# Designing a nanobody against Culicoides CSON006201

Target, the CSON006201 protein from Culicoides: MVPSEIQLTSEQKKFITTSWLMIRPALMDHGVHIFVEFFERFPDNQQYFPKFQGVPISKINQFPAVRIHALNLISMFDKTISMFELEGGMEEIARIWEELGQSHKSRSLPKQSFLDIRQVILDYFARVMQLSETHKKSYGTLIDWVYEIFFDRQFS

Starting nanobody, numbered sequentially along the chain: QVQLQESGGGLVQAGGSLRLSCAASGSISSKSNMGWYRQAPGKEREFVATILGGGDTIYADSVKGRFTISRDNAKNTVYLQMNSLKPEDTAVYYCAVMKLSPPDYGKVLNYWGQGTQVTVSS

Backbone model:
């Protein structure tokens, strides 16, 4: 299936790549904060992570499996954003998110969990990068576009 | 708690220079990121420059090569040297500090100054 064209202007893409430089030096730390906020805000989602489903929130940030997942999550965004300006970059972004969707077919993670973490991610980015409402929407558009690709493969 | 006070704004002719300062009171780690944002009338606040806790610097494309951010950790002060100023640089400039606290003690904390006006006449 061919994904729809991303609805971001060149100016919005440039803003995303520039603002992202504030996150890049500390990817692991940001990823861990996102997961902690995710489980604080949406605690039922912890059940879908067998390696740390019983870990108390107060210790979640130190648990090795959480750190690996956190790095994997935030690194997908880092890889995606790094490709905006590359020749063939949009095609490569689609490929990596298709692969991620394929790998999730065998997992029990419901679509609602991805919508829950989307909310956490956007609120987190807006806070740490001091995004305007317009710029927060630009990040939302990016997430929705890669989610379109991801969900199409996961549920097909 | 952190309080931020900007200074150094004013009126300058195009091509001129200004140096902004932002003094922080309270407990600030040398690992905190410190930065400058600006907001022109009728526009959204935009990123200008940040200096990371490790000393690396990041600039918006619109100011790269003209503006230089630096910090003096002993004085808890961040500076923005603005050269080759243009009328489109006219804005209120805000200092910001982002503290990345441990997740189990709280969330990322952001602090803002009151802003200082920079006006560049043609």
């Amino acid at each position: 299936m061919v994904p729809s064209e991303i609805q971001l202007t060149s100016e919005q893409k440039k803003f995303i790549t520039t603002s992202w430089l504030m996150i890049r030096p500390a990817l692991m730390d940001h990823g861990v904060h996102i997961f902690v906020e995710f489980f604080e805000r949406f605690p039922d989602n912890q059940q879908y992570f067998p390696k740390f489903q019983g870990v108390p929130i107060s210790k979640i940030n130190q648990f090795p499996a959480v750190r690996i997942h956190a790095l994997n999550l935030i690194s997908m965004f880092d890889k995606t954003i790094s490709m905006f300006e590359l020749e063939g970059g949009m095609e490569e972004i689609a490929r990596i998110w298709e692969e991620l969707g394929q790998s999730h077919k065998s997992r029990s993670l419901p679509k609602q969990s991805f919508l829950d973490i989307r909310q956490v991610i956007l609120d987190y980015f807006a806070r740490v990068m001091q995004l305007s409402e317009t710029h927060k929407k630009s990040y939302g558009t990016l997430i929705d576009w890669v989610y379109e690709i991801f969900f199409d493969r996961q549920f097909s | 708690q952190v309080q931020l006070q900007e200074s150094g704004g004013g009126l300058v002719q195009a091509g001129g220079s200004l140096r902004l300062s932002c003094a922080a009171s309270g407990s600030i780690s040398s690992k905190s990121n410190m930065g400058w944002y600006r907001q022109a009338p009728g526009k959204e606040r935009e990123f200008v420059a940040t200096i990371l806790g490790g000393g690396d610097t990041i600039y918006a494309d619109s100011v790269k090569g003209r503006f230089t951010i630096s910090r003096d950790n002993a004085k808890n002060t961040v500076y923005l040297q603005m050269n080759s100023l243009k009328p489109e640089d006219t804005a209120v400039y805000y200092c910001a500090v982002m503290k990345l606290s441990p997740p189990d003690y709280g969330k990322v904390l952001n602090y803002w100054g009151q802003g200082t006006q920079v006006t560049v006449s043609s």

All structures and binding effects here are computed predictions, not experimental measurements.

## Round 1: N33F+I58R

There is reason to expect that N33F+I58R weakens binding. In the starting binder, Asn33 of CDR1 grazes target Met22, and Ile58 of CDR2 rests against target Leu21. The variant cannot be placed reliably, perhaps because charged arginine suits this nonpolar patch poorly, though the bulky phenylalanine may also contribute. The starting design remains the template, the best design so far.

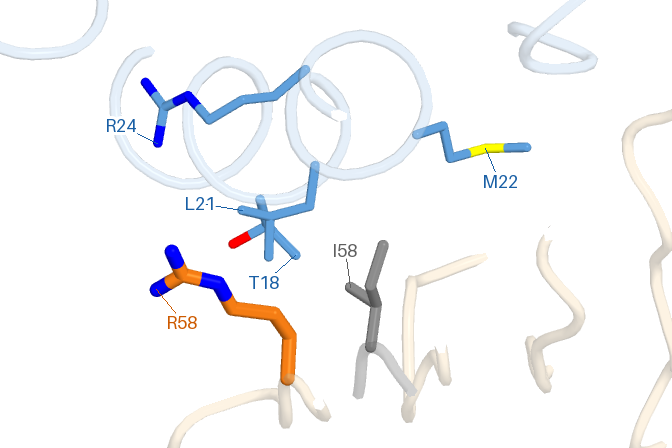
I58R near target Thr18, Leu21, Met22 and Arg24, with the old side chain gray, the new one orange and target residues blue. Throughout, dashed lines are the polar contacts of just the one model drawn; a bond that most other predictions lack is treated as absent in the text.

## Round 2: M98V+P103S

M98V+P103S, both in CDR3, appears to improve predicted binding greatly. Met98 only brushes target His30 and Val128, whereas Val98 nestles against target Val128 and Gln130, suggesting that a compact, branched side chain fits better. Ser103 gives up proline's contact with target Asn61.

Binder Leu52 and Ile58 gain contact with target Met22, and a hydrogen bond to target Gln130 passes from binder Trp112 to Tyr37. Neither mutation can be credited alone, and both enter the template.

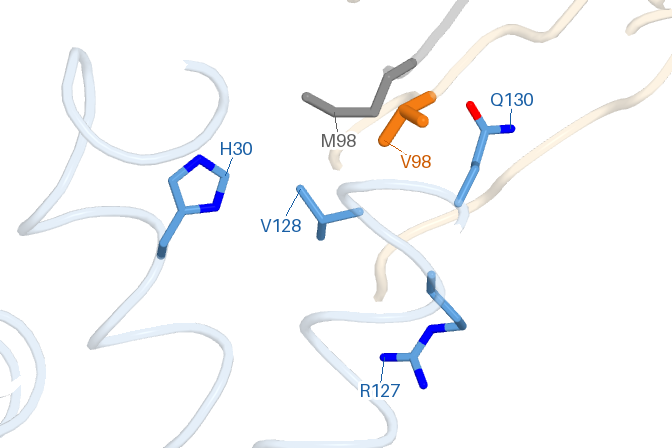
M98V beside target His30, Arg127, Val128 and Gln130.

## Round 3: L52K+K107Y

L52K+K107Y is predicted to leave the binder far less able to bind. In the template, Leu52 of CDR2 lies against target Met22 and Pro25, while Lys107 of CDR3 skims target His33. No dependable complex emerges for the variant. A charge beside two nonpolar residues is one plausible cause, and the template stays.

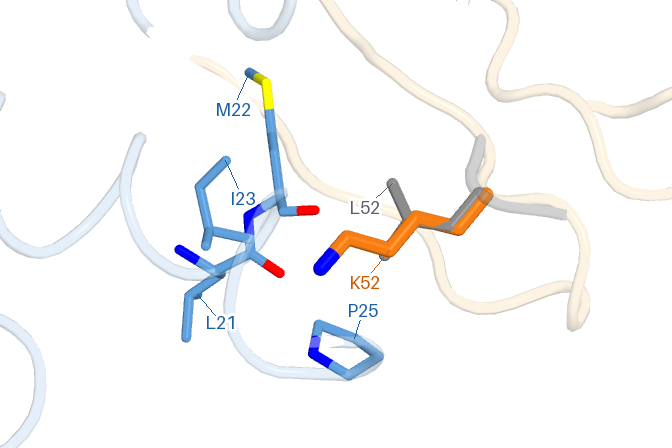
L52K overlaid on the template's pose, near target Leu21, Met22, Ile23 and Pro25.

## Round 4: Y105I+Y111S

The Y105I+Y111S variant is dropped, with much worse computed binding. In the template's CDR3, Tyr105 leans on target Ile57 and Ser58, and Tyr111 just reaches target Gln130. The new contacts are uncertain, but losing two aromatic rings may remove packing surface or support for the loop.

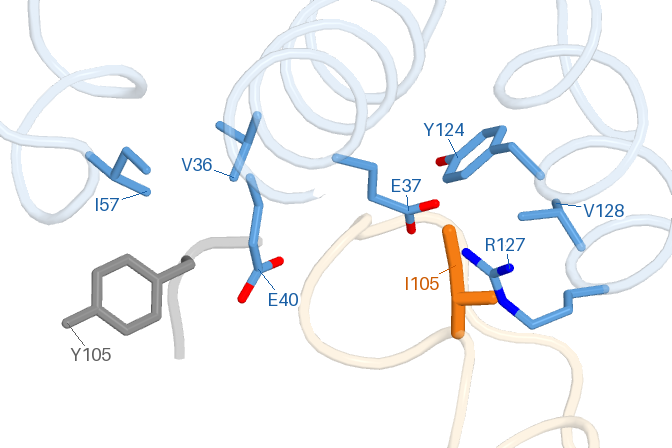
Y105I overlaid on the template's pose, with target residues including Val36, Glu40, Ile57 and Tyr124.

## Round 5: I58L

For I58L, the predicted change in binding is a large decrease. Binder Ile58 meets target Leu21 and Met22, but the leucine variant finds no reliable placement. The two side chains share size and nonpolar character, so the position of the branch probably matters. The template keeps isoleucine.

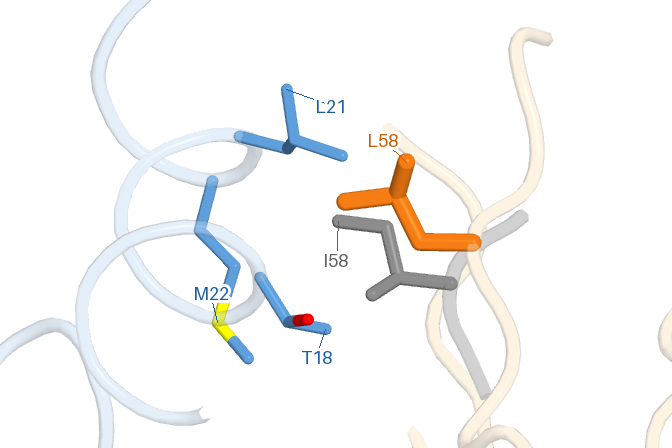
I58L beside target Thr18, Leu21 and Met22.

## Round 6: L52E+L100D

In the presence of L52E+L100D, modelled binding appears sharply diminished. Binder Leu52 covers target Met22 and Pro25, and Leu100 of CDR3 lightly touches target His30. The variant's position is unresolved. Carboxylates are costly to remove from water, which may count against either mutation, and neither is kept.

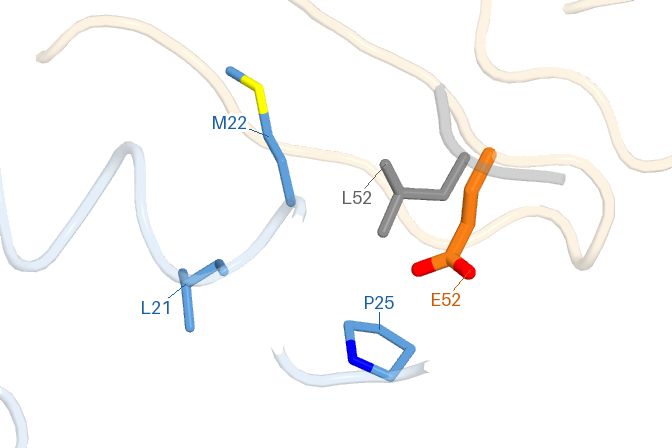
L52E overlaid on the template's pose, near target Leu21, Met22 and Pro25.

## Round 7: I58M

There is reason to expect that I58M makes binding much weaker. Binder Ile58's fit against target Leu21 and Met22 gives way to an ill-defined complex, so the template stands. Methionine is nonpolar but longer and more flexible. Together with I58L, this suggests that the site selects for shape as well as hydrophobicity.

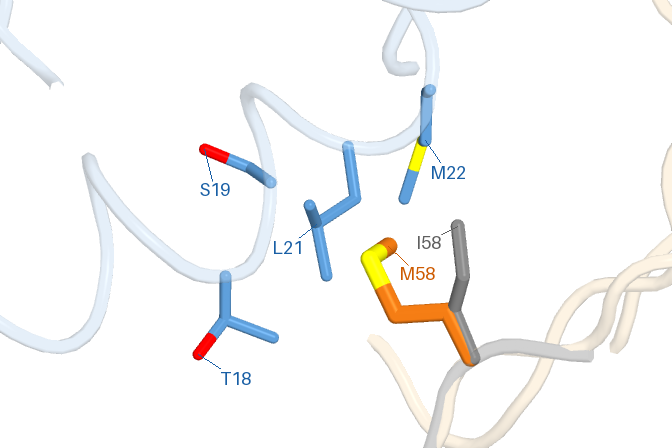
I58M overlaid on the template's pose, near target Thr18, Ser19, Leu21 and Met22.

## Round 8: K107M

K107M appears to impair predicted binding severely and is discarded. Binder Lys107 has only marginal contact with target His33, and the variant has no trustworthy pose, so these contacts do not explain the loss. Methionine has similar reach but no charge, and an attraction to nearby target Glu40 may be what is missing.

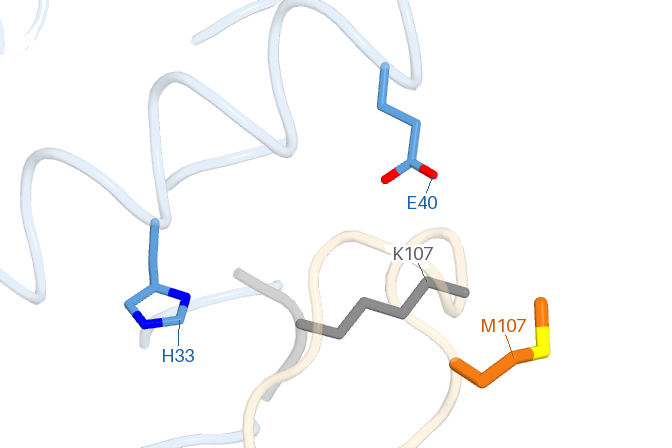
K107M overlaid on the template's pose, near target His33 and Glu40.

## Round 9: L100Y+N110L

L100Y+N110L is expected to leave the binder much less able to bind. In CDR3, Leu100 grazes target His30, and Asn110 brushes target Arg127 and Gln130. The variant cannot be positioned with confidence. Tyrosine may crowd the interface, or leucine may sit poorly among polar neighbours. The template is unchanged.

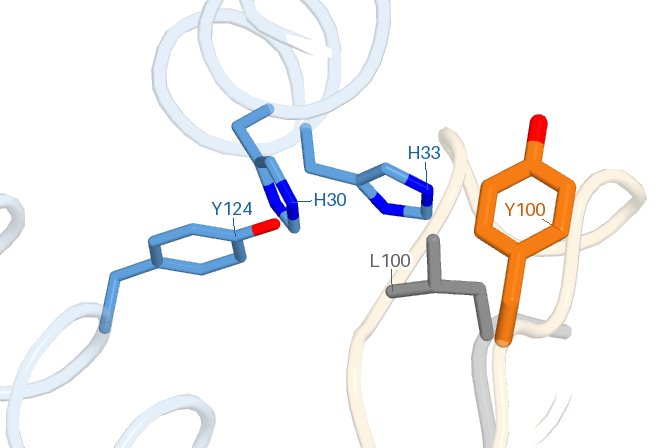
L100Y overlaid on the template's pose, near target His30, His33 and Tyr124.

## Round 10: A96L+G106E

The A96L+G106E variant is dropped, as it is predicted to bind far worse. In CDR3, Ala96 just reaches target Gln130, and the backbone of Gly106 hydrogen-bonds to target His33. The new arrangement is uncertain, but both mutations add bulk, and replacing glycine may restrict the backbone shape that permits this bond.

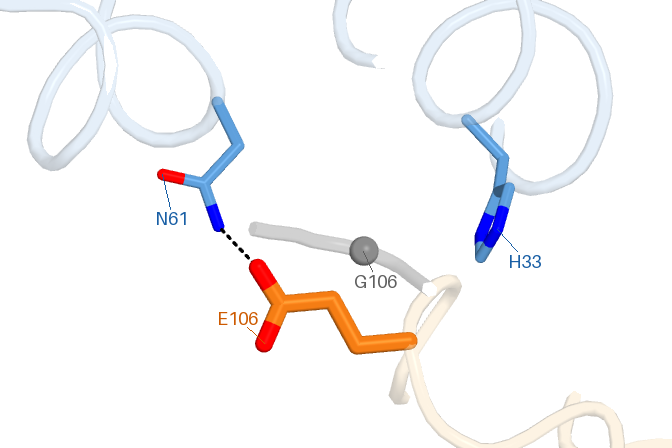
G106E with target His33 and Asn61.

## Round 11: V98H+G106Q

For V98H+G106Q, the computed change in binding is a steep decrease. The template uses Val98 to contact target Val128 and Gln130, and Gly106 to bond with target His33. The variant yields no reliable complex and is set aside. Histidine may be too large or polar, and a second loss involving Gly106 hints that glycine matters, although neither round isolates it.

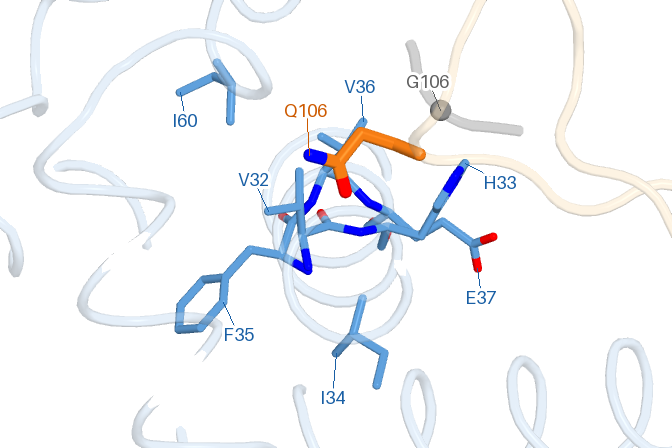
G106Q overlaid on the template's pose, with target residues including Val32, His33, Val36 and Glu37.

## Round 12: L100N

With L100N, predicted binding appears greatly diminished. Binder Leu100 makes only glancing contact with target His30, too little to explain the result, and the variant's contacts are unresolved. Aspartate, tyrosine and asparagine are all more polar than leucine, so nonpolar character here may support the loop. Leucine stays.

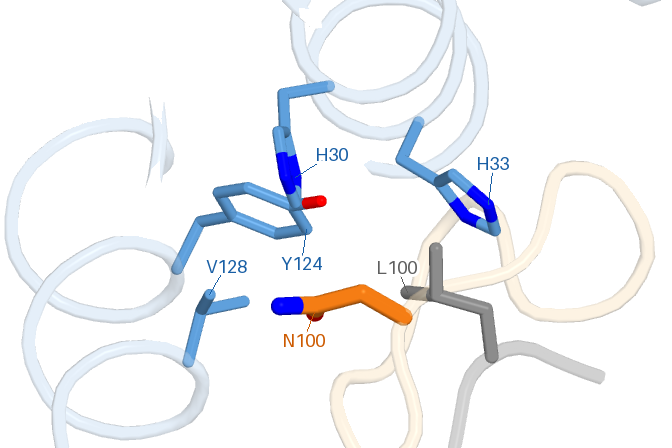
L100N overlaid on the template's pose, near target His30, His33, Tyr124 and Val128.

## Round 13: P102L+Y111D

There is reason to expect that P102L+Y111D makes binding far weaker. In CDR3, Pro102 skims target Asn61 and Tyr111 skims target Gln130, while the variant has no convincing placement. With such light contacts, the cost may lie in loop shape, through loss of proline's rigidity or tyrosine's ring. Neither mutation is carried forward.

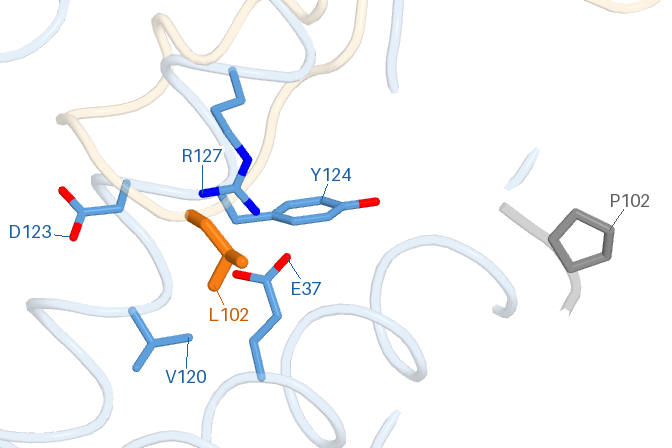
P102L overlaid on the template's pose, with target residues including Glu37, Tyr124 and Arg127.

## Round 14: L52I+K107R

L52I+K107R appears to impair modelled binding greatly. Binder Ile52 keeps leucine's contact with target Pro25 but loses Met22, while Arg107, like lysine, only brushes target His33. Binder Asn110 gains packing against target Arg127. The lost methionine contact is a plausible cause, though arginine cannot be excluded. The template stands.

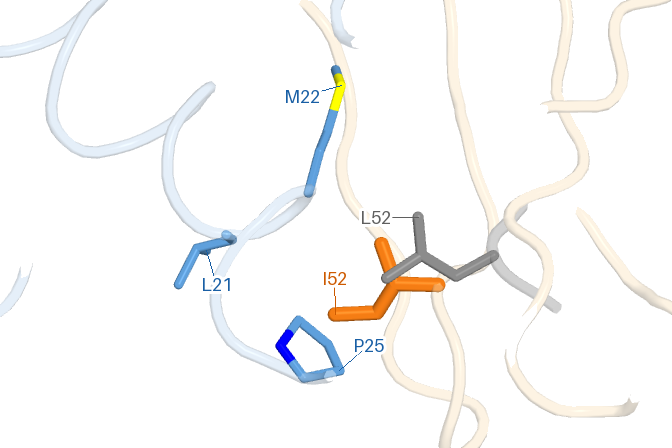
L52I beside target Leu21, Met22 and Pro25.

## Round 15: S101P+N110S

S101P+N110S, both in CDR3, is predicted to leave the binder better able to bind. Pro101 settles against target His33, which serine hardly reaches. Ser110 turns asparagine's faint contacts into packing against target Arg127 and a hydrogen bond to target Gln130.

The backbones of binder Val97 and Tyr111 also bond to that glutamine, while binder Tyr37 loses its bond to it. Proline may stiffen the loop, and the smaller serine may allow a closer approach. Both join the template, with their separate contributions unknown.

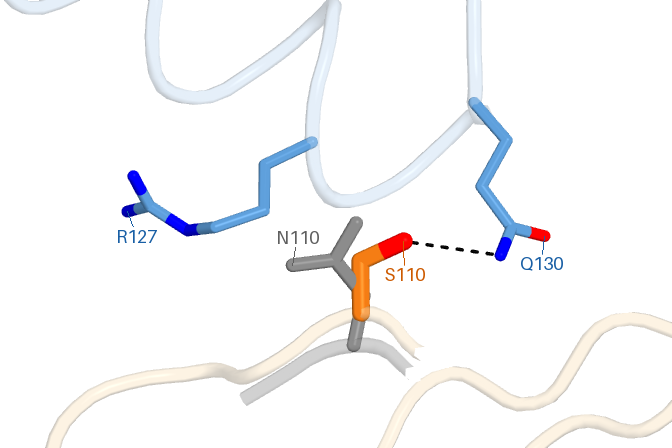
N110S beside target Arg127 and Gln130.

## Round 16: S103P

The S103P variant is a keeper, with better predicted binding. In CDR3, Ser103 merely grazes target His33, whereas Pro103 lies against target Asp29, Val32 and His33 and hydrogen-bonds through its backbone to target Asn61. Binder Pro101 gains a backbone bond to target His33, although some contacts go, including binder Leu52's with target Pro25.

The ring probably adds both packing surface and rigidity. This restores the starting residue with broader contacts than it first had, suggesting that its value depends on the surrounding loop.

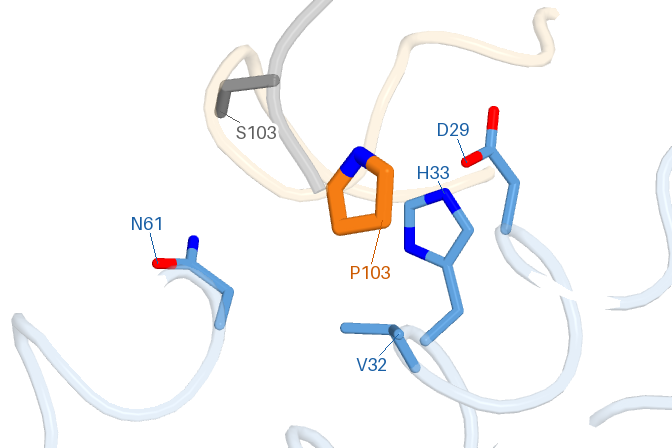
S103P beside target Asp29, Val32, His33 and Asn61.

## The resulting design

The best design overall is M98V+S101P+N110S. It is predicted to bind far better than the start, with a confidently modelled interface.

Final sequence: QVQLQESGGGLVQAGGSLRLSCAASGSISSKSNMGWYRQAPGKEREFVATILGGGDTIYADSVKGRFTISRDNAKNTVYLQMNSLKPEDTAVYYCAVVKLPPPDYGKVLSYWGQGTQVTVSS

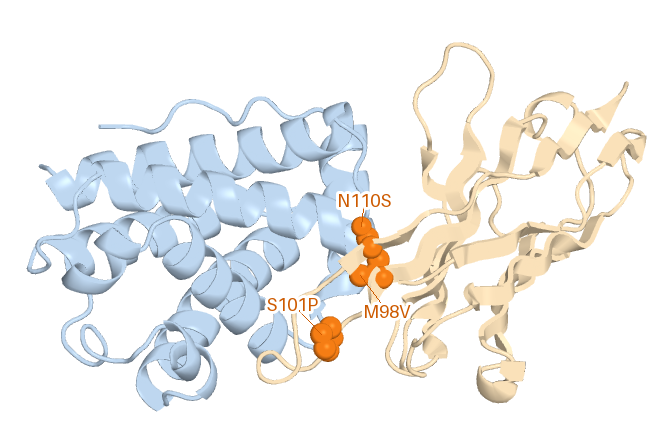
The final complex, with the target pale blue, the binder pale orange and side chains that differ from the start as orange spheres.

## What this target wants

The predictions favor well-fitted nonpolar side chains over target Leu21 and Met22, supplied by binder Phe47, Leu52 and Ile58. They also favor compact residues around target Val128 and Gln130, namely binder Val98, Val108 and Ser110, supported by the framework aromatics Tyr37 and Trp112. Near target His33, they favor prolines at binder positions 101 and 103, and probably glycine at 106.

Polar contacts complete the modelled interface. Binder Asp61 and Lys107 form salt bridges with target Lys14 and Glu40, respectively, and binder Glu44 hydrogen-bonds to target Ser132 and Thr134. The framework positions and Val108 are never varied, so their importance is inferred from contacts alone.

On the binder, single mutations argue most clearly against reshaping Ile58, making Leu100 polar or removing the charge of Lys107. Paired mutations suggest, less firmly, avoiding charge or altered branching at 52, extra bulk at 98 and 106, and loss of the tyrosines at 105 and 111.